# Mutating a minibinder against a bacterial ParE-like toxin

The target is a bacterial ParE-like toxin domain-containing protein.

Target sequence: MKHTATPRFWAAYDELPAPIKKLADAHFALLKSDPRHPSLHFKKVGSYWSARVGLRFRALAVETDGGFVWFWIGSHADYDRLIK

Starting binder sequence: SEEERIMRQGLIKIYVLLENGHMRTAKRAHKELAAELKHNPRAMRFLKKLRKQMDKGNAAGIAALFAEYAQ

In silico complex, binder last:
């Protein structure tokens, strides 16, 4: 499974607190090695795929033929507003 | 409305796929979105216009349609 991210994703990532950036890095490493790990909660939600980044953050991707393109990362509150 | 959510999320998916060079997947996503909204004439009119520009590979036409949708 190939994982890539958009410039918009990285811009949002850069605005995250440093501890959350480290956690996001660890989660993406885990996603590549063990995509079904329970802590990730990697699942399809509507047209997107969602993964947890700790308790309070989420990331969103769209599926491709060979993997995923991550286009959004943000707080759980912003995620709820976006998915609804 | 539910159909507005489906259209918005589906179009964002198509946009991300197109911007990242995944034309085949974007066309499949377009077919799926059209199937979901087949009874919505306004959505279908927009999706037909979009598919025509995608088939032509007309990046400017695609961008114009997404701008029109977003207002």
């Amino acid at each position: 499974m190939k994982h890539t991210a958009t410039p918009r994703f990285w811009a949002a990532y850069d605005e995250l607190p440093a501890p959350i950036k480290k956690l996001a890095d660890a989660h993406f490493a885990l996603l590549k090695s063990d995509p079904r790990h329970p802590s990730l909660h990697f699942k399809k939600v509507g047209s997107y795929w969602s993964a947890r980044v700790g308790l309070r953050f989420r990331a969103l991707a769209v599926e491709t033929d060979g993997g995923f393109v991550w286009f959004w990362i943000g707080s759980h509150a912003d995620y709820d507003r976006l998915i609804k | 409305s539910e159909e507005e959510r489906i259209m918005r999320q589906g179009l964002i998916k198509i946009y991300v796929l197109l911007e990242n060079g995944h034309m085949r997947t974007a066309k499949r996503a377009h077919k799926e979105l059209a199937a979901e909204l087949k009874h919505n004439p306004r959505a279908m009119r927009f999706l037909k216009k979009l598919r025509k520009q995608m088939d032509k590979g007309n990046a400017a036409g695609i961008a114009a349609l997404f701008a029109e949708y977003a207002q």

All structures and changes in binding described here are predictions, not measurements.

## Design 1: R8→H/K13→L

R8→H/K13→L is predicted to be severely damaging. In the starting binder's first helix, R8 hydrogen-bonds to the backbone of target K84, and K13 lies against target V62. The mutant cannot be placed reliably on the target. The shorter side chains may lack the reach needed, but neither can be blamed individually.

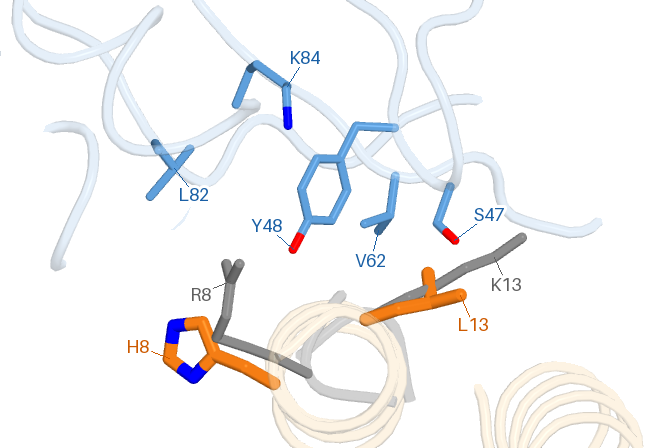
Binder mutations R8→H/K13→L, with old side chains in gray, new ones in orange, and target S47, Y48, V62, L82 and K84 in blue. Here and below, any dashes link polar atoms that lie close in one sampled model; the text counts only contacts that most of the models share.

## Design 2: L17→V/R28→S

L17→V/R28→S is predicted to destabilize the complex strongly. In helix 1, valine still meets target V62, as leucine does. In helix 2, serine gives up the salt bridge from binder R28 to target D65. That loss is the likelier cause, even though binder T25 gains a hydrogen bond to the D65 backbone.

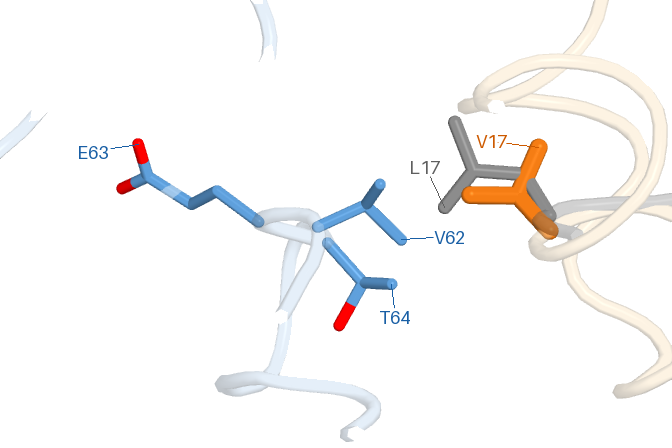
L17→V beside target V62, E63 and T64.

## Design 3: T25→Q/A35→K

The helix 2 pair T25→Q/A35→K is predicted to be damaging. Threonine only grazes the target, whereas glutamine rests on target T64 and D65 and hydrogen-bonds to the D65 backbone. Binder position 35 has no lasting contact either way. The added contacts do not explain the setback.

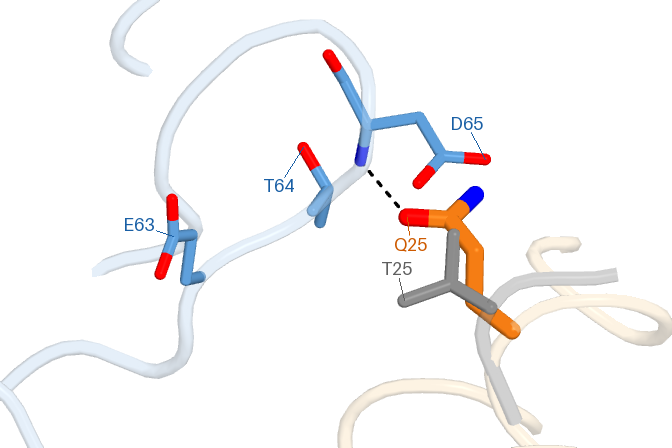
T25→Q with target E63, T64 and D65.

## Design 4: G10→Y

G10→Y is predicted to be tolerated, with essentially no change. Both glycine and tyrosine merely brush target S47 from helix 1, so the ring apparently finds little surface to bury. The starting binder remains the parent sequence.

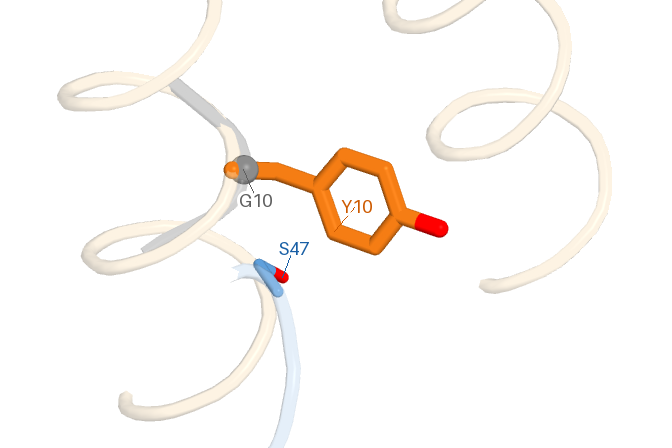
G10→Y near target S47.

## Design 5: I12→T/V16→I

I12→T/V16→I is predicted to be advantageous and becomes the parent sequence. In helix 1, binder position 12 keeps its contact with target Y48 but lets go of F71. Position 16 stays on the hydrophobic strand residues V62, V69 and F71 of the target. Isoleucine's extra carbon may fill that patch better while the smaller threonine makes room, though their effects are not separated.

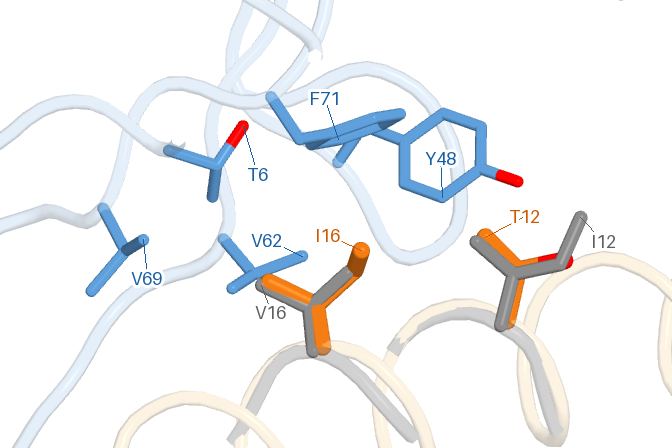
I12→T/V16→I against target T6, Y48, V62, V69 and F71.

## Design 6: H22→L/R28→K

H22→L/R28→K is predicted to destabilize the complex severely. In the parent sequence, loop residue H22 leans on target T64 and R28 pairs with target D65. The mutant gives no dependable binding arrangement to inspect. Keeping a positive charge at position 28 is evidently not enough to protect this combination.

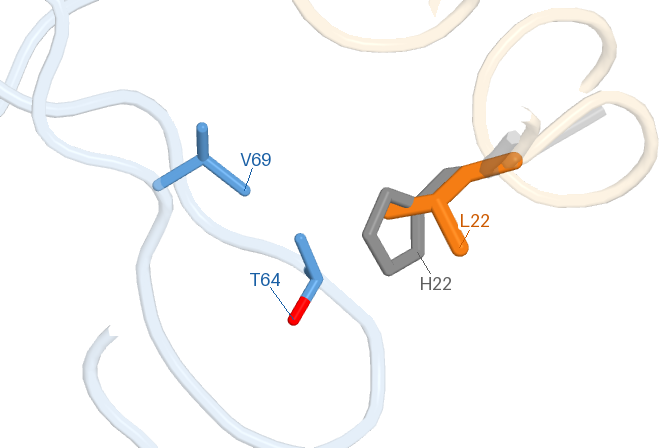
H22→L overlaid on the parent sequence's bound position, with target T64 and V69.

## Design 7: I16→W/R28→N

Combining I16→W/R28→N is predicted to be highly damaging. It alters both the residue covering target V62, V69 and F71 and the charged partner of target D65, and where the mutant sits is uncertain. Tryptophan may be too bulky for the patch, and neutral asparagine cannot form a salt bridge.

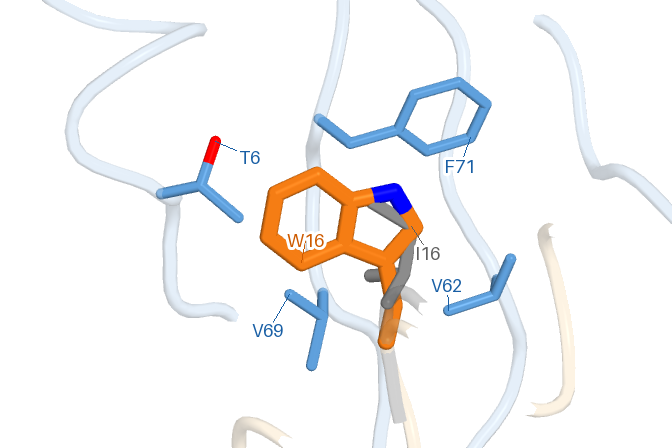
I16→W with target T6, V62, V69 and F71.

## Design 8: Q9→L/R28→Y

Q9→L/R28→Y is predicted to destabilize the complex. Binder Q9, in helix 1, lies on target Y48 and hydrogen-bonds to the backbones of target S47 and I83. Leucine loses those bonds, although it contacts Y48 and I83 and bonds to Y48 through its own backbone. Binder R5 also picks up a hydrogen bond to the I83 backbone. These gains probably fall short of replacing the glutamine amide and the salt bridge to target D65, which tyrosine abandons.

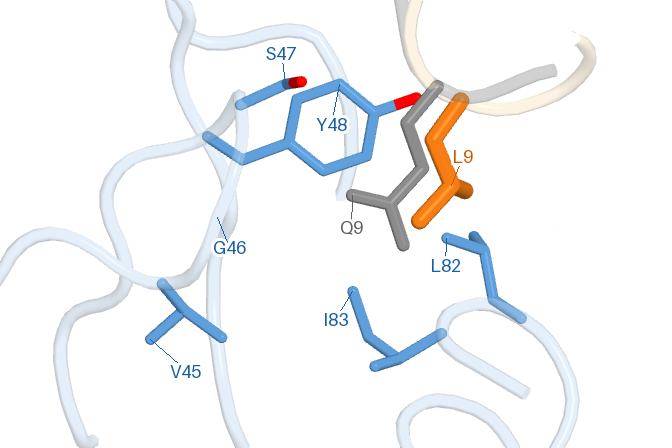
Q9→L among target V45, G46, S47, Y48, L82 and I83.

## Design 9: N20→E

N20→E is predicted to stabilize the complex and joins the parent sequence. At the end of helix 1, asparagine only skims target T6 and V69, while glutamate settles against T6. No salt bridge appears, so the benefit may owe more to length than to charge.

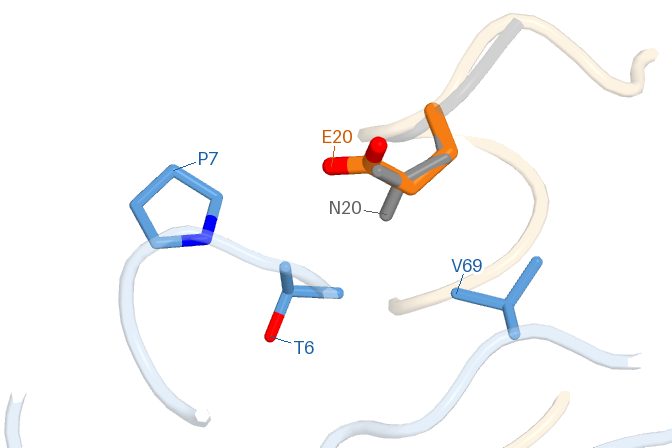
N20→E near target T6, P7 and V69.

## Design 10: I16→L/E19→K

I16→L/E19→K is predicted to be very damaging. Leucine retains target V62 and F71 but loses V69. Binder E20 shifts from target T6 to V69, and binder L17 reaches target T64. At position 19, glutamate's faint contact with target R8 disappears with lysine. Leucine's different branching may fit the patch poorly, and a positive charge near that arginine could add to the cost.

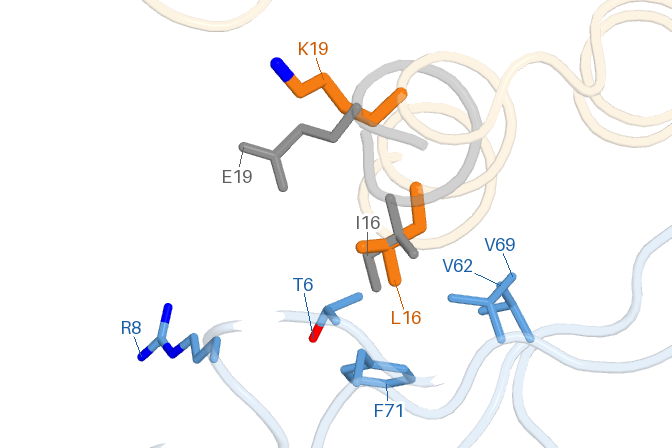
I16→L/E19→K with target T6, R8, V62, V69 and F71.

## Design 11: H22→T

On its own, H22→T is predicted to destabilize the complex sharply. Histidine rests on target T64, whereas threonine holds no persistent contact. New contacts from binder L17 to target T64 and from binder T25 to target D65 do not compensate. This single mutation suggests that the histidine ring suits its place in the binder's loop.

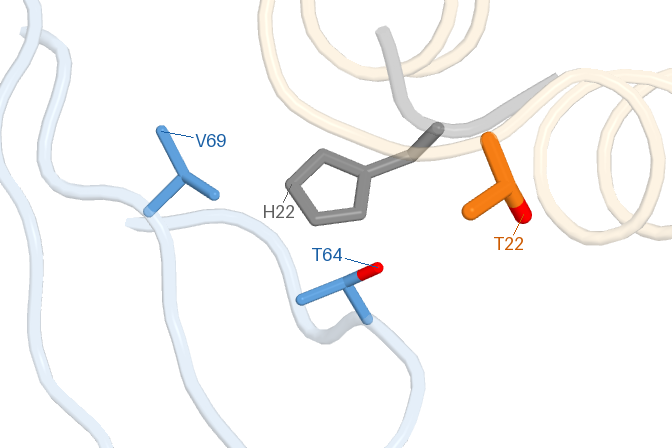
H22→T beside target T64 and V69.

## Design 12: Q9→E/L17→M

Q9→E/L17→M is predicted to be strongly damaging. Glutamate keeps the contact with target Y48 and the hydrogen bond to the S47 backbone, but loses the bond to I83. That fits the chemistry, since an amide can donate to a backbone carbonyl and a carboxylate cannot. Methionine also leaves target V62 and only brushes E63, so either mutation could be responsible.

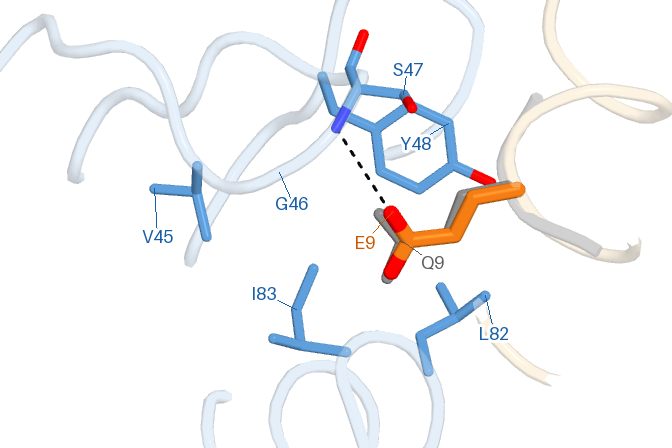
Q9→E among target V45, G46, S47, Y48, L82 and I83.

## Design 13: Y15→K/H22→K

Y15→K/H22→K is predicted to destabilize the complex greatly. Binder position 15, in helix 1, loses a marginal contact with target R8. Binder K22 still reaches target T64, and binder E20 adds target V69. These modest shifts do not account for so large an effect, though flexible, charged lysine may be a poor substitute for histidine.

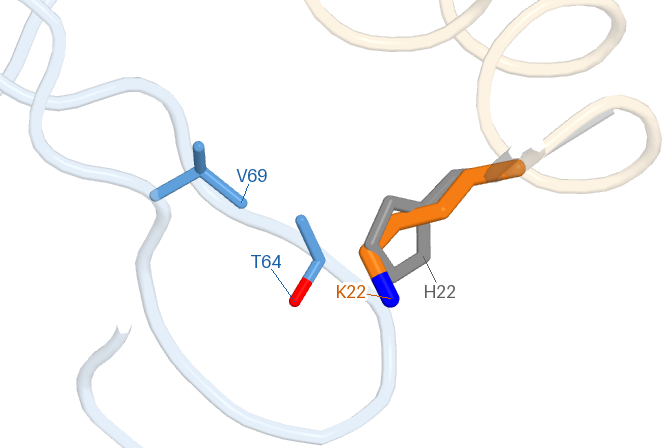
H22→K with target T64 and V69.

## Design 14: I16→V/R24→Y

I16→V/R24→Y is predicted to be damaging. Valine still covers target V62, V69 and F71, and binder T12 now meets F71 too. In helix 2, arginine and tyrosine alike only graze target D65. The result agrees with isoleucine filling the patch better, but the second mutation prevents a firm conclusion.

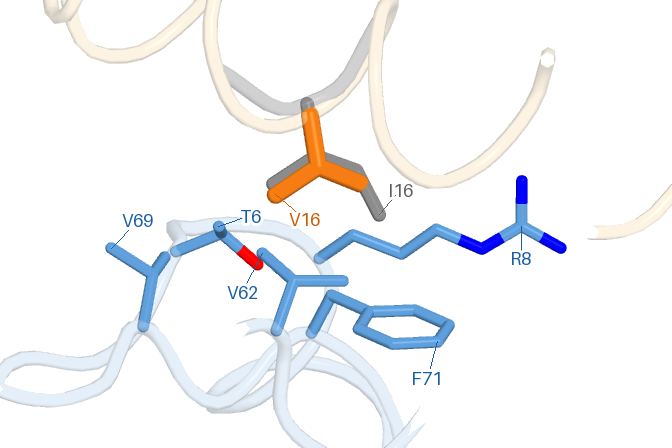
I16→V with target T6, R8, V62, V69 and F71.

## Design 15: Y15→R/T25→S

Y15→R/T25→S is predicted to be advantageous, and both mutations enter the parent sequence. Serine trades threonine's contact with target T64 for a hydrogen bond to the backbone of target D65. Arginine loses tyrosine's light touch on target R8 and finds no stable partner. A small hydroxyl-bearing residue fitting close to the target loop is a plausible explanation, although neither mutation is tested alone.

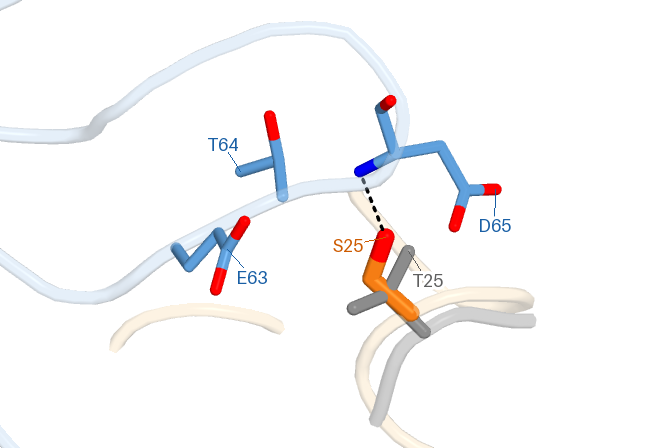
T25→S beside target E63, T64 and D65.

## Design 16: S25→Y

S25→Y is predicted to be severely damaging, so serine stays. Tyrosine spreads over target E63, T64 and D65, but serine's hydrogen bond disappears, as does the salt bridge from binder R28 to D65. Binder R15 also comes close to the like-charged target R8. The ring probably crowds the loop and disrupts the polar interactions around it.

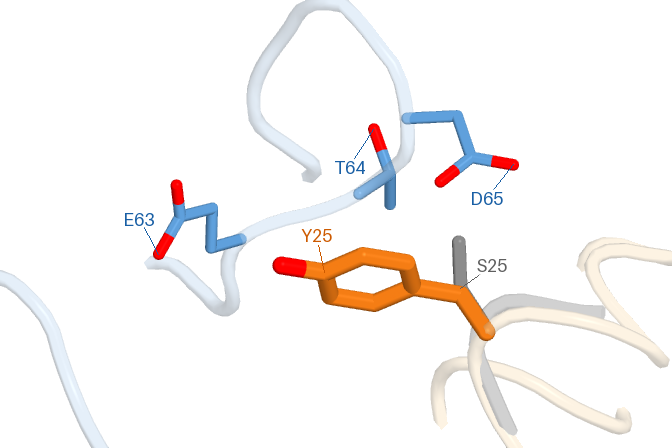
S25→Y against target E63, T64 and D65.

## The final sequence

Design 15 is the best overall and is predicted to bind far better than the start. It carries I12→T/Y15→R/V16→I/N20→E/T25→S, and its interface is modelled with confidence.

Final binder sequence: SEEERIMRQGLTKIRILLEEGHMRSAKRAHKELAAELKHNPRAMRFLKKLRKQMDKGNAAGIAALFAEYAQ

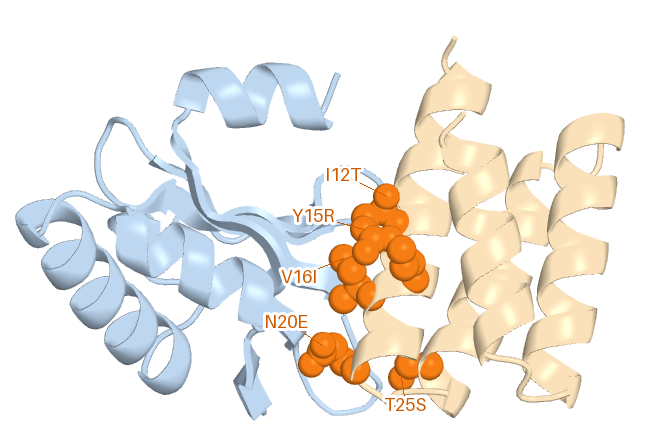
The final complex, with the target in pale blue, the binder in pale orange and side chains that differ from the start as orange spheres.

## What this target wants from a binder

The predictions favor a first helix that fits closely against the target's strands. Isoleucine is the preferred residue at binder position 16, covering target V62, V69 and F71. Around it, binder K13 and L17 lie on target V62, T12 on target Y48, and the long side chain of E20 on target T6.

They also favor polar anchors on either side. Binder Q9 uses its amide to link the backbones of target S47 and I83, while binder R5 and R8 engage target K84. At the other end, binder H22 rests on target T64, a small S25 bonds to the backbone of target D65, and binder R24 and R28 form salt bridges with that aspartate.

The clearest mutations to avoid are threonine at binder position 22 and tyrosine at 25, each predicted to be very damaging alone. Paired mutations also argue against replacing Q9, L17 or R28, or putting leucine or tryptophan at 16. Extra contacts are no guarantee of better predicted binding, especially when they come at the cost of a hydrogen bond or salt bridge.